Side chains in a nanobody designed against a Vibrio DUF1330 protein

Target, a DUF1330 domain-containing protein from Vibrio aestuarianus: MYEFLVGLEVSNDEVYSDYRSAMKPILKSFGGSFGFDFVVSEVLLSEVDDPINRVFTIRFPSQTAAEAFFSDSEYLKIKAQYFDASVSHTTIISSYEKAT

Starting nanobody, numbered sequentially along the chain: EVQLVESGGGLVQPGGSLRLSCAASGRPLSRYNTAWFRQAPGQEREFVAGISRLNGQPLYADSVRGRFTNSRDNSKNTLYLQMNSLRAEDTAVYYCAANNVTLIGVGFRANFFDYWGQGTLVTVSS

In silico complex, binder last:
């Protein structure tokens, strides 16, 4: 299983919520799911200056499945409509193979 | 929005050298992760070399390490890829790419990049 740890600067909570609702069925069709999902109350320490107010993990059966999801034409329409309007910065903190 | 244009591709014999350029306009490349990818016929795009926006450190695929040198000239807003000791397997269309996502403990993969040039063909053949 392949997983990403992601930090976001969410600029519009309502539009971001719409993004999550729209993308989840597509995510599921690629075998993907969320693991953890946190609203950040305060950043105490960060290696980077970019703001982070949301942190989550997103996982896929394989790296190939992840690549297919992120390049999917239906997903990209949803990203352009909702994610791009509600997220001012994306930080990919890590990615890794999860042991089974 | 950044625009990217590659140049410097061509035909070269095995063991030869080429220098690719990627001229950028619209935004300073220093604000972006920047990378070279290549695509041989029937293959997926593969990472070749990159520069992190966080620290400016060059990154290389294992297949090109020691043979290719990646650099950025911020005054010309241009990336360079010096390719030495070229082999037949280096034949591909070479692409310049950029993104402004913060990448910490992750490699450069094509799906992280939003901005792409149109490519320049490199052919290594006798």
């Amino acid at each position: 299983m392949y997983e990403f740890l992601v930090g976001l600067e969410v600029s519009n909570d309502e539009v971001y919520s719409d993004y999550r609702s729209a993308m989840k069925p597509i995510l599921k069709s690629f075998g993907g799911s969320f693991g953890f999902d946190f609203v950040v109350s305060e950043v105490l320490l960060s290696e980077v200056d970019d703001p982070i107010n949301r942190v989550f993990t997103i996982r896929f059966p394989s790296q190939t499945a992840a690549e297919a999801f992120f390049s999917d034409s239906e997903y990209l329409k949803i990203k352009a409509q909702y994610f791009d309007a509600s997220v001012s910065h994306t930080t990919i903190i890590s990615s890794y193979e999860k042991a089974t | 929005e950044v625009q990217l244009v590659e140049s410097g591709g061509g035909l070269v014999q095995p063991g030869g050298s080429l220098r690719l350029s990627c001229a950028a306009s619209g935004r300073p490349l220093s604000r972006y992760n920047t990378a070279w990818f290549r695509q041989a016929p029937g293959q997926e795009r593969e990472f070749v070399a990159g520069i992190s926006r966080l620290n400016g450190q060059p990154l290389y695929a294992d297949s090109v390490r020691g043979r290719f040198t990646n650099s950025r000239d911020n005054s010309k807003n241009t990336l360079y890829l010096q390719m030495n000791s070229l082999r037949a397997e280096d034949t591909a269309v070479y692409y310049c790419a950029a993104n402004n996502v913060t990448l910490i403990g992750v490699g450069f993969r094509a799906n992280f990049f939003d901005y792409w040039g149109q490519g320049t063909l490199v052919t290594v053949s006798s």

All structures and outcomes here are computed predictions, and real binding may differ.

Step 1. Quick sanity check on a binder with isoleucine in place of Val101 and leucine in place of Ile104, both in the CDR3 loop: gain, loss, or wash?

Prediction: Gain. The contacts don't explain it. Ile101 keeps target Thr90 but loses Ile92, while Leu104 keeps target Val48 and Ile93 but loses Glu47 and Thr91. This becomes the working design, the base and comparison for further steps until something beats it.

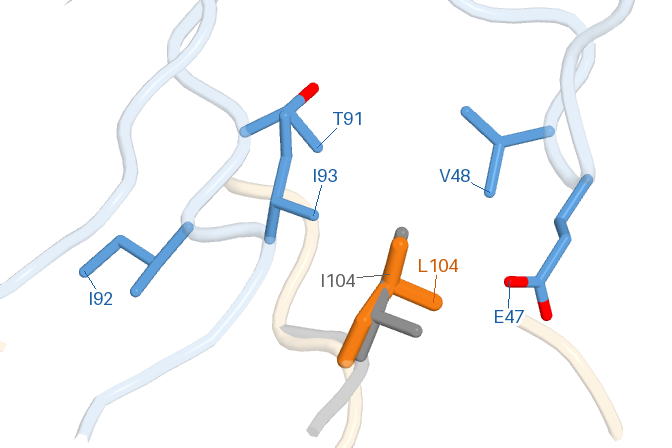
Leucine in place of Ile104 near target Val48, Ile92 and Ile93, with the old side chain gray, the new orange and the target blue. Each close-up shows one of several predicted models, with close polar atoms joined by dashes; only those that persist from model to model count as bonds in the text.

Step 2. Is the variant with aspartate in place of Thr102, threonine in place of Leu103 and arginine in place of Asn111 a stronger binder?

Prediction: No, far weaker, with no reliable bound structure. Thr102 had hydrogen-bonded to target Asp50 and His89, so aspartate there may be repelled by Asp50. The contacts of Leu103 with target Ile92 and Asn111 with target Phe70 are also at stake.

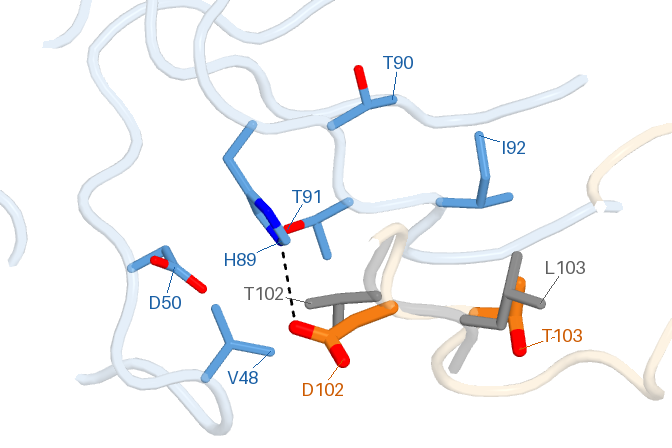
Aspartate in place of Thr102 and threonine in place of Leu103, with target Asp50, His89 and Ile92.

Step 3. How would threonine in place of Asn100 and phenylalanine in place of Arg109 change engagement with the target?

Prediction: It weakens. Either residue at 100 only grazes target His89. Phe109 lies against target Phe4, Gln63 and Glu67, but cannot form arginine's salt bridge to Glu67, the likelier cost.

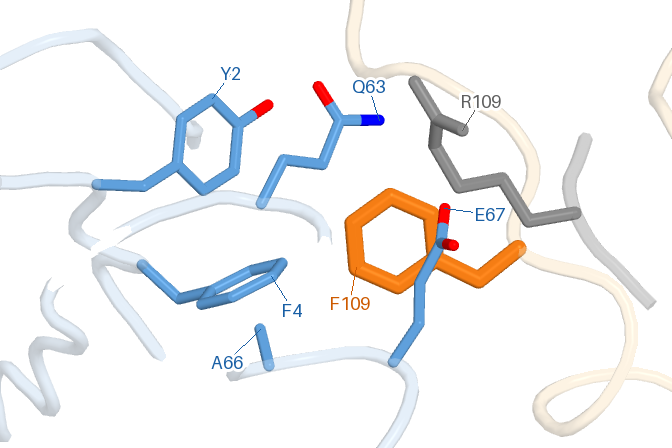
Phenylalanine in place of Arg109, with target Phe4, Gln63 and Glu67.

Step 4. Are isoleucine in place of Leu103 and aspartate in place of Leu104 together expected to enhance or reduce affinity?

Prediction: To reduce it greatly, leaving no credible pose. The leucines had covered target Ile92, Val48 and Ile93. Putting a charge against this greasy surface probably costs more than reshaping residue 103.

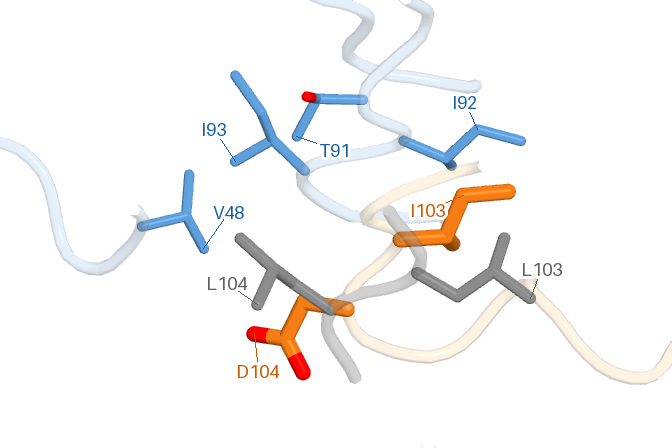
Isoleucine in place of Leu103 and aspartate in place of Leu104, overlaid on the earlier pose with target Val48, Ile92 and Ile93.

Step 5. Could you tell me whether leucine in place of Thr102, asparagine in place of Val106 and valine in place of Phe112 improve affinity?

Prediction: No, it drops sharply, and the binder's placement is uncertain. Leucine lacks Thr102's hydrogen-bonding hydroxyl, asparagine brings polarity beside target Ile92, and valine removes the ring that met target Phe4 and Ile92. Any of these could contribute.

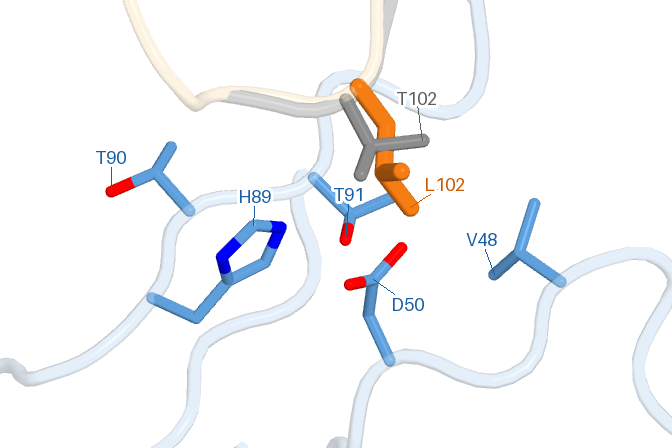
Leucine in place of Thr102, overlaid on the earlier pose with target Val48, Asp50 and His89.

Step 6. Threonine in place of Val106, valine in place of Asn111 and tryptophan in place of Phe112: gain, loss, or wash?

Prediction: A large gain. Thr106, shaped like valine but bearing a hydroxyl, still touches target Ile92 and now hydrogen-bonds to Ser95. Val111 adds target Glu67 to its Phe70 contact, and the larger Trp112 reaches target Phe70 as well as Phe4 and Ile92. Binder Gly105 gains backbone bonds to target Ser95. Credit cannot be divided, and all three replacements enter the working design.

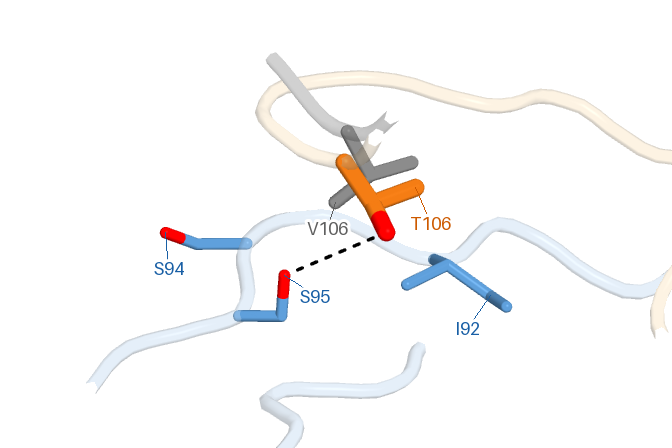
Threonine in place of Val106, with target Ile92, Ser94 and Ser95.

Step 7. Is the variant with asparagine in place of Leu104 and phenylalanine in place of Arg109 a stronger binder?

Prediction: No, much weaker. Asn104 hydrogen-bonds to the backbone of target Ile93 but loses Val48. Phe109 forfeits the salt bridge, and binder Gly105 lets go of target Ser95. One new polar bond apparently cannot repay these losses.

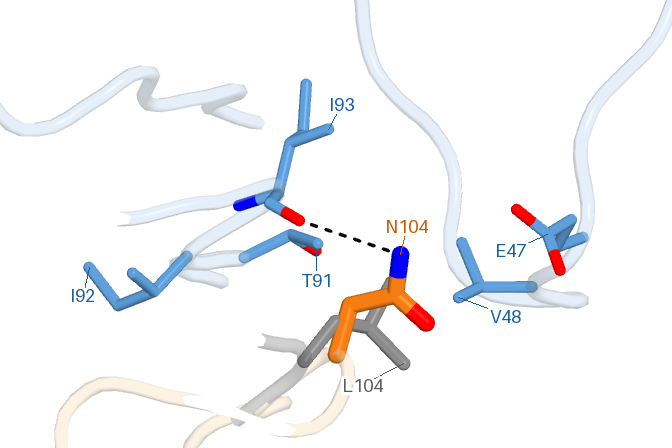
Asparagine in place of Leu104, with target Val48, Ile92 and Ile93.

Step 8. How would serine in place of Thr102, tyrosine in place of Leu103 and threonine in place of Arg109 change engagement?

Prediction: It weakens greatly. Ser102 preserves threonine's hydrogen bonds, and Tyr103 still meets target Ile92. Short, neutral Thr109 scarcely reaches target Glu67, however, and Gly105 again loses target Ser95. These seem the likelier causes.

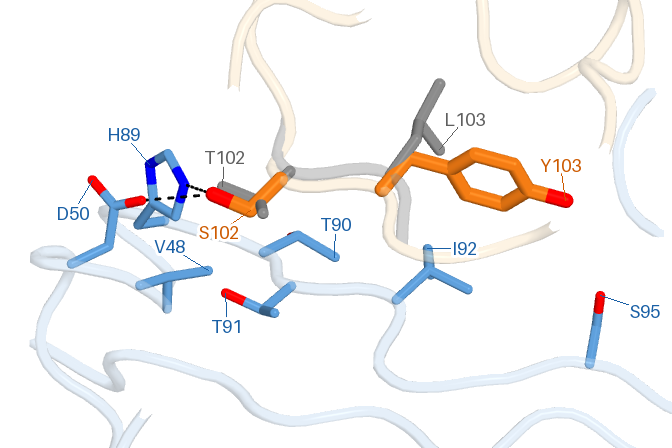
Serine in place of Thr102 and tyrosine in place of Leu103, with target Asp50, His89 and Ile92.

Step 9. Should lysine in place of Arg53 in CDR2, asparagine in place of Ile101 and proline in place of Arg109 enhance or reduce affinity?

Prediction: Reduce it, by a lot. Despite its charge, Lys53 loses arginine's salt bridge to target Asp50. Asn101 keeps target Thr90, while Pro109 trades target Glu67 for Phe4. Losing both salt bridges plausibly accounts for much of the drop.

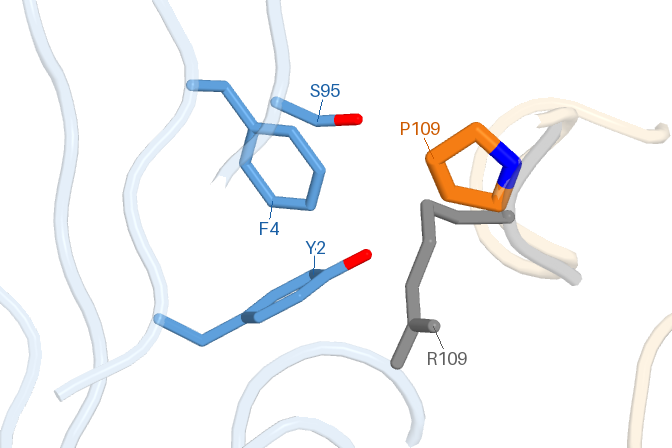
Proline in place of Arg109, with the old binder overlaid on the new pose near target Tyr2, Phe4 and Ser95.

Step 10. Would you tell me whether valine in place of Leu104, arginine in place of Gly107 and proline in place of Ala110 improve affinity?

Prediction: Yes, it improves. Val104 swaps target Val48 for Glu47 and keeps Ile93. Binder Thr102 picks up Val48, and Gly105 now pairs with the backbones of target Ile93 and Ser95, though it loses its other bond to Ser95. Residues 107 and 110 have no lasting target contact before or after. Valine suits an extended strand and proline may stiffen the loop, but neither is tested alone. All three join the working design.

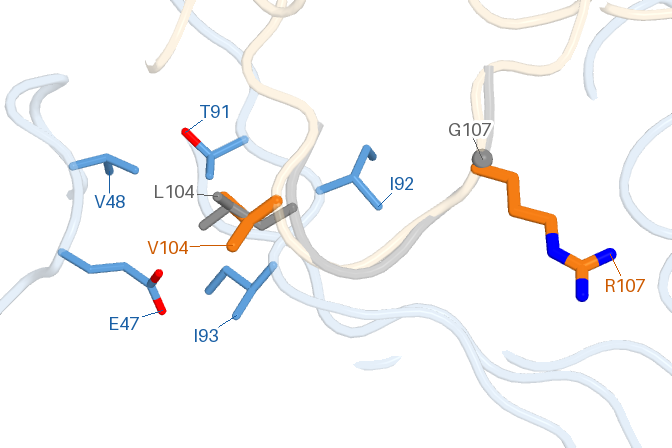
Valine in place of Leu104 and arginine in place of Gly107, with target Glu47, Val48 and Ile93.

Step 11. Leucine in place of Val104, threonine in place of Arg107 and phenylalanine in place of Arg109: gain, loss, or wash?

Prediction: Loss. Leu104 returns to target Val48, Thr107 hydrogen-bonds to target Tyr2 and Ser95, and Phe109 spreads from target Phe4 to Phe70. The Glu67 salt bridge and Gly105's backbone pairing disappear, and these seem to matter more.

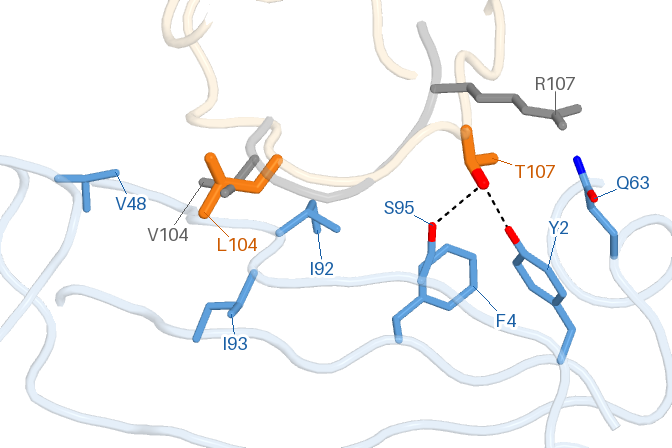
Leucine in place of Val104 and threonine in place of Arg107, with target Tyr2, Val48, Ile93 and Ser95.

Step 12. Do arginine in place of Gln57 in CDR2, threonine in place of Arg107 and phenylalanine in place of Arg109 make a stronger binder?

Prediction: No, a far weaker one. Neither residue at 57 holds on to the target, and Thr107 only brushes target Tyr2 and Ser95. The salt bridge at 109 and the pairing at 105 are again missing.

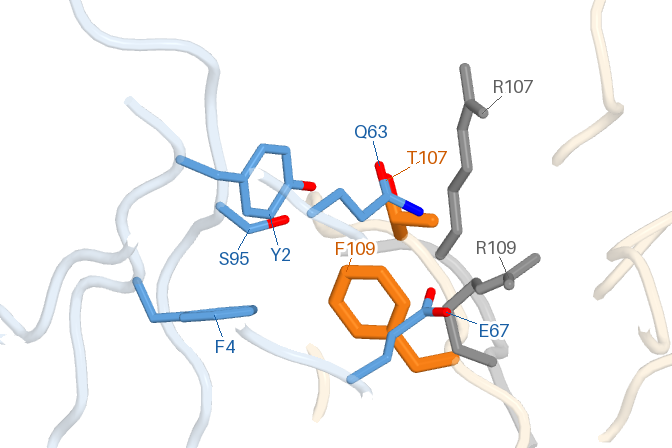
Threonine in place of Arg107 and phenylalanine in place of Arg109, with target Tyr2, Phe4, Glu67 and Ser95.

Step 13. How would threonine in place of both Asn100 and Arg107, with phenylalanine in place of Arg109, change engagement?

Prediction: It weakens severely. Neither threonine makes a firm contact. Phe109 touches target Tyr2, Phe4 and Gln63 but leaves Glu67, and Gly105 comes unpaired. Binder framework residue Glu44 also sits near target Glu67, where like charges may repel.

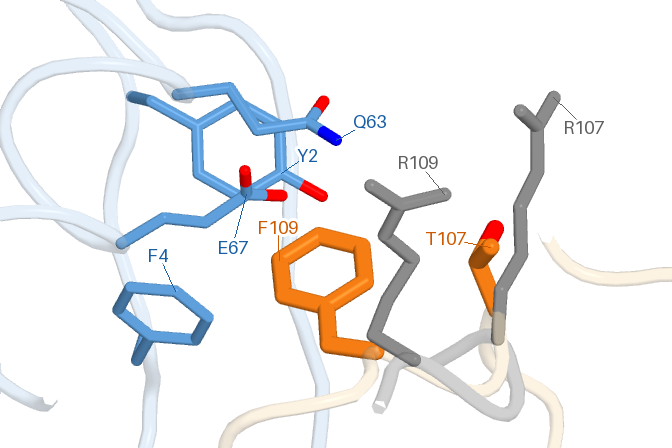
Threonine in place of Arg107 and phenylalanine in place of Arg109, with target Tyr2, Phe4, Gln63 and Glu67.

Step 14. Are leucine in place of Val104 and threonine in place of Gly105 expected to be affinity-enhancing or affinity-reducing?

Prediction: Strongly reducing. Leu104 trades target Glu47 for Val48. Thr105 loses glycine's backbone bonds to target Ile93 and Ser95, and binder Thr106 slips off target Ile92. Leu104 served in earlier working designs, so suspicion falls on the added side chain at 105.

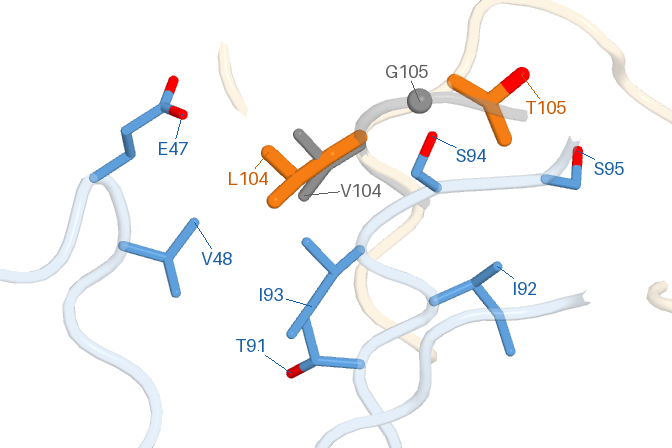
Leucine in place of Val104 and threonine in place of Gly105, with target Val48, Ile92, Ile93 and Ser95.

Step 15. Could you tell me whether threonine in place of Arg107, phenylalanine in place of Arg109 and alanine in place of Val111 improve affinity?

Prediction: No, it drops. Thr107 hydrogen-bonds to target Tyr2. Ala111 keeps target Phe70, adds Ser71 and bonds to Glu67 through its backbone. Phe109 again has no salt bridge and Gly105 loses its pairing, which the new contacts apparently fail to offset.

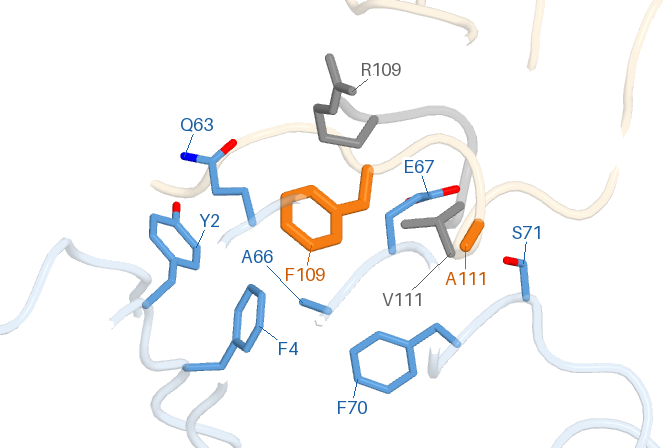
Phenylalanine in place of Arg109 and alanine in place of Val111, with target Phe4, Glu67, Phe70 and Ser71.

Step 16. Alanine in place of Leu54 in CDR2 and isoleucine in place of Gly105: gain, loss, or wash?

Prediction: A large loss. Ala54 hardly reaches target Val48, which leucine had covered, and binder Val104 loses target Glu47. Ile105 keeps the backbone pairing and adds target Ser94, so its contacts show no fault. Lost packing at 54 or strain from replacing flexible glycine could be responsible.

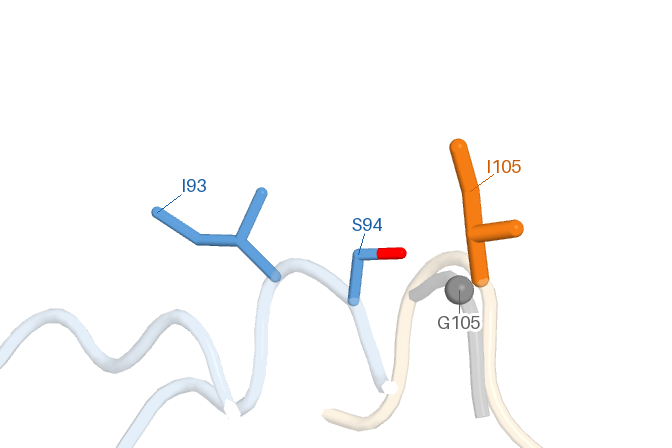
Isoleucine in place of Gly105, with target Ile93 and Ser94.

The best design overall combines steps 1, 6 and 10 and is predicted to bind far better than the start: EVQLVESGGGLVQPGGSLRLSCAASGRPLSRYNTAWFRQAPGQEREFVAGISRLNGQPLYADSVRGRFTNSRDNSKNTLYLQMNSLRAEDTAVYYCAANNITLVGTRFRPVWFDYWGQGTLVTVSS

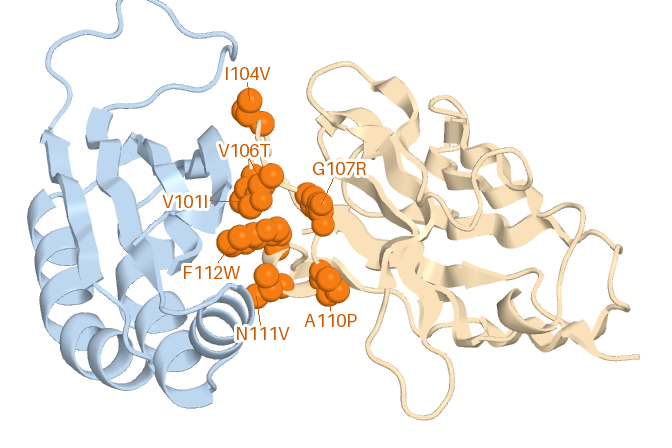
The whole final complex, with the target pale blue, the binder pale orange and side chains that differ from the start as orange spheres.

The predictions favor a CDR3 that pairs its backbone with the target strand from Thr90 to Ser95, through binder positions 102, 104 and 105. They favor a small hydroxyl side chain at 102 for target Asp50 and His89, nonpolar residues at 101, 103 and 104, glycine at 105, and threonine at 106 for target Ser95. Valine at 111 and tryptophan at 112 cover target Phe70, with the tryptophan also reaching Phe4 and Ile92. Binder Leu54 covers target Val48, while binder Arg53 and Arg109 pair with target Asp50 and Glu67.

Since replacements always come in groups, the warnings are inferences. The predictions disfavor aspartate or leucine at 102, polar or charged residues at 104, added bulk at 105, a smaller residue at 54, and the loss of Arg53 or Arg109. Every variant lacking Arg109 fares worse, even when its substitute touches more of the target.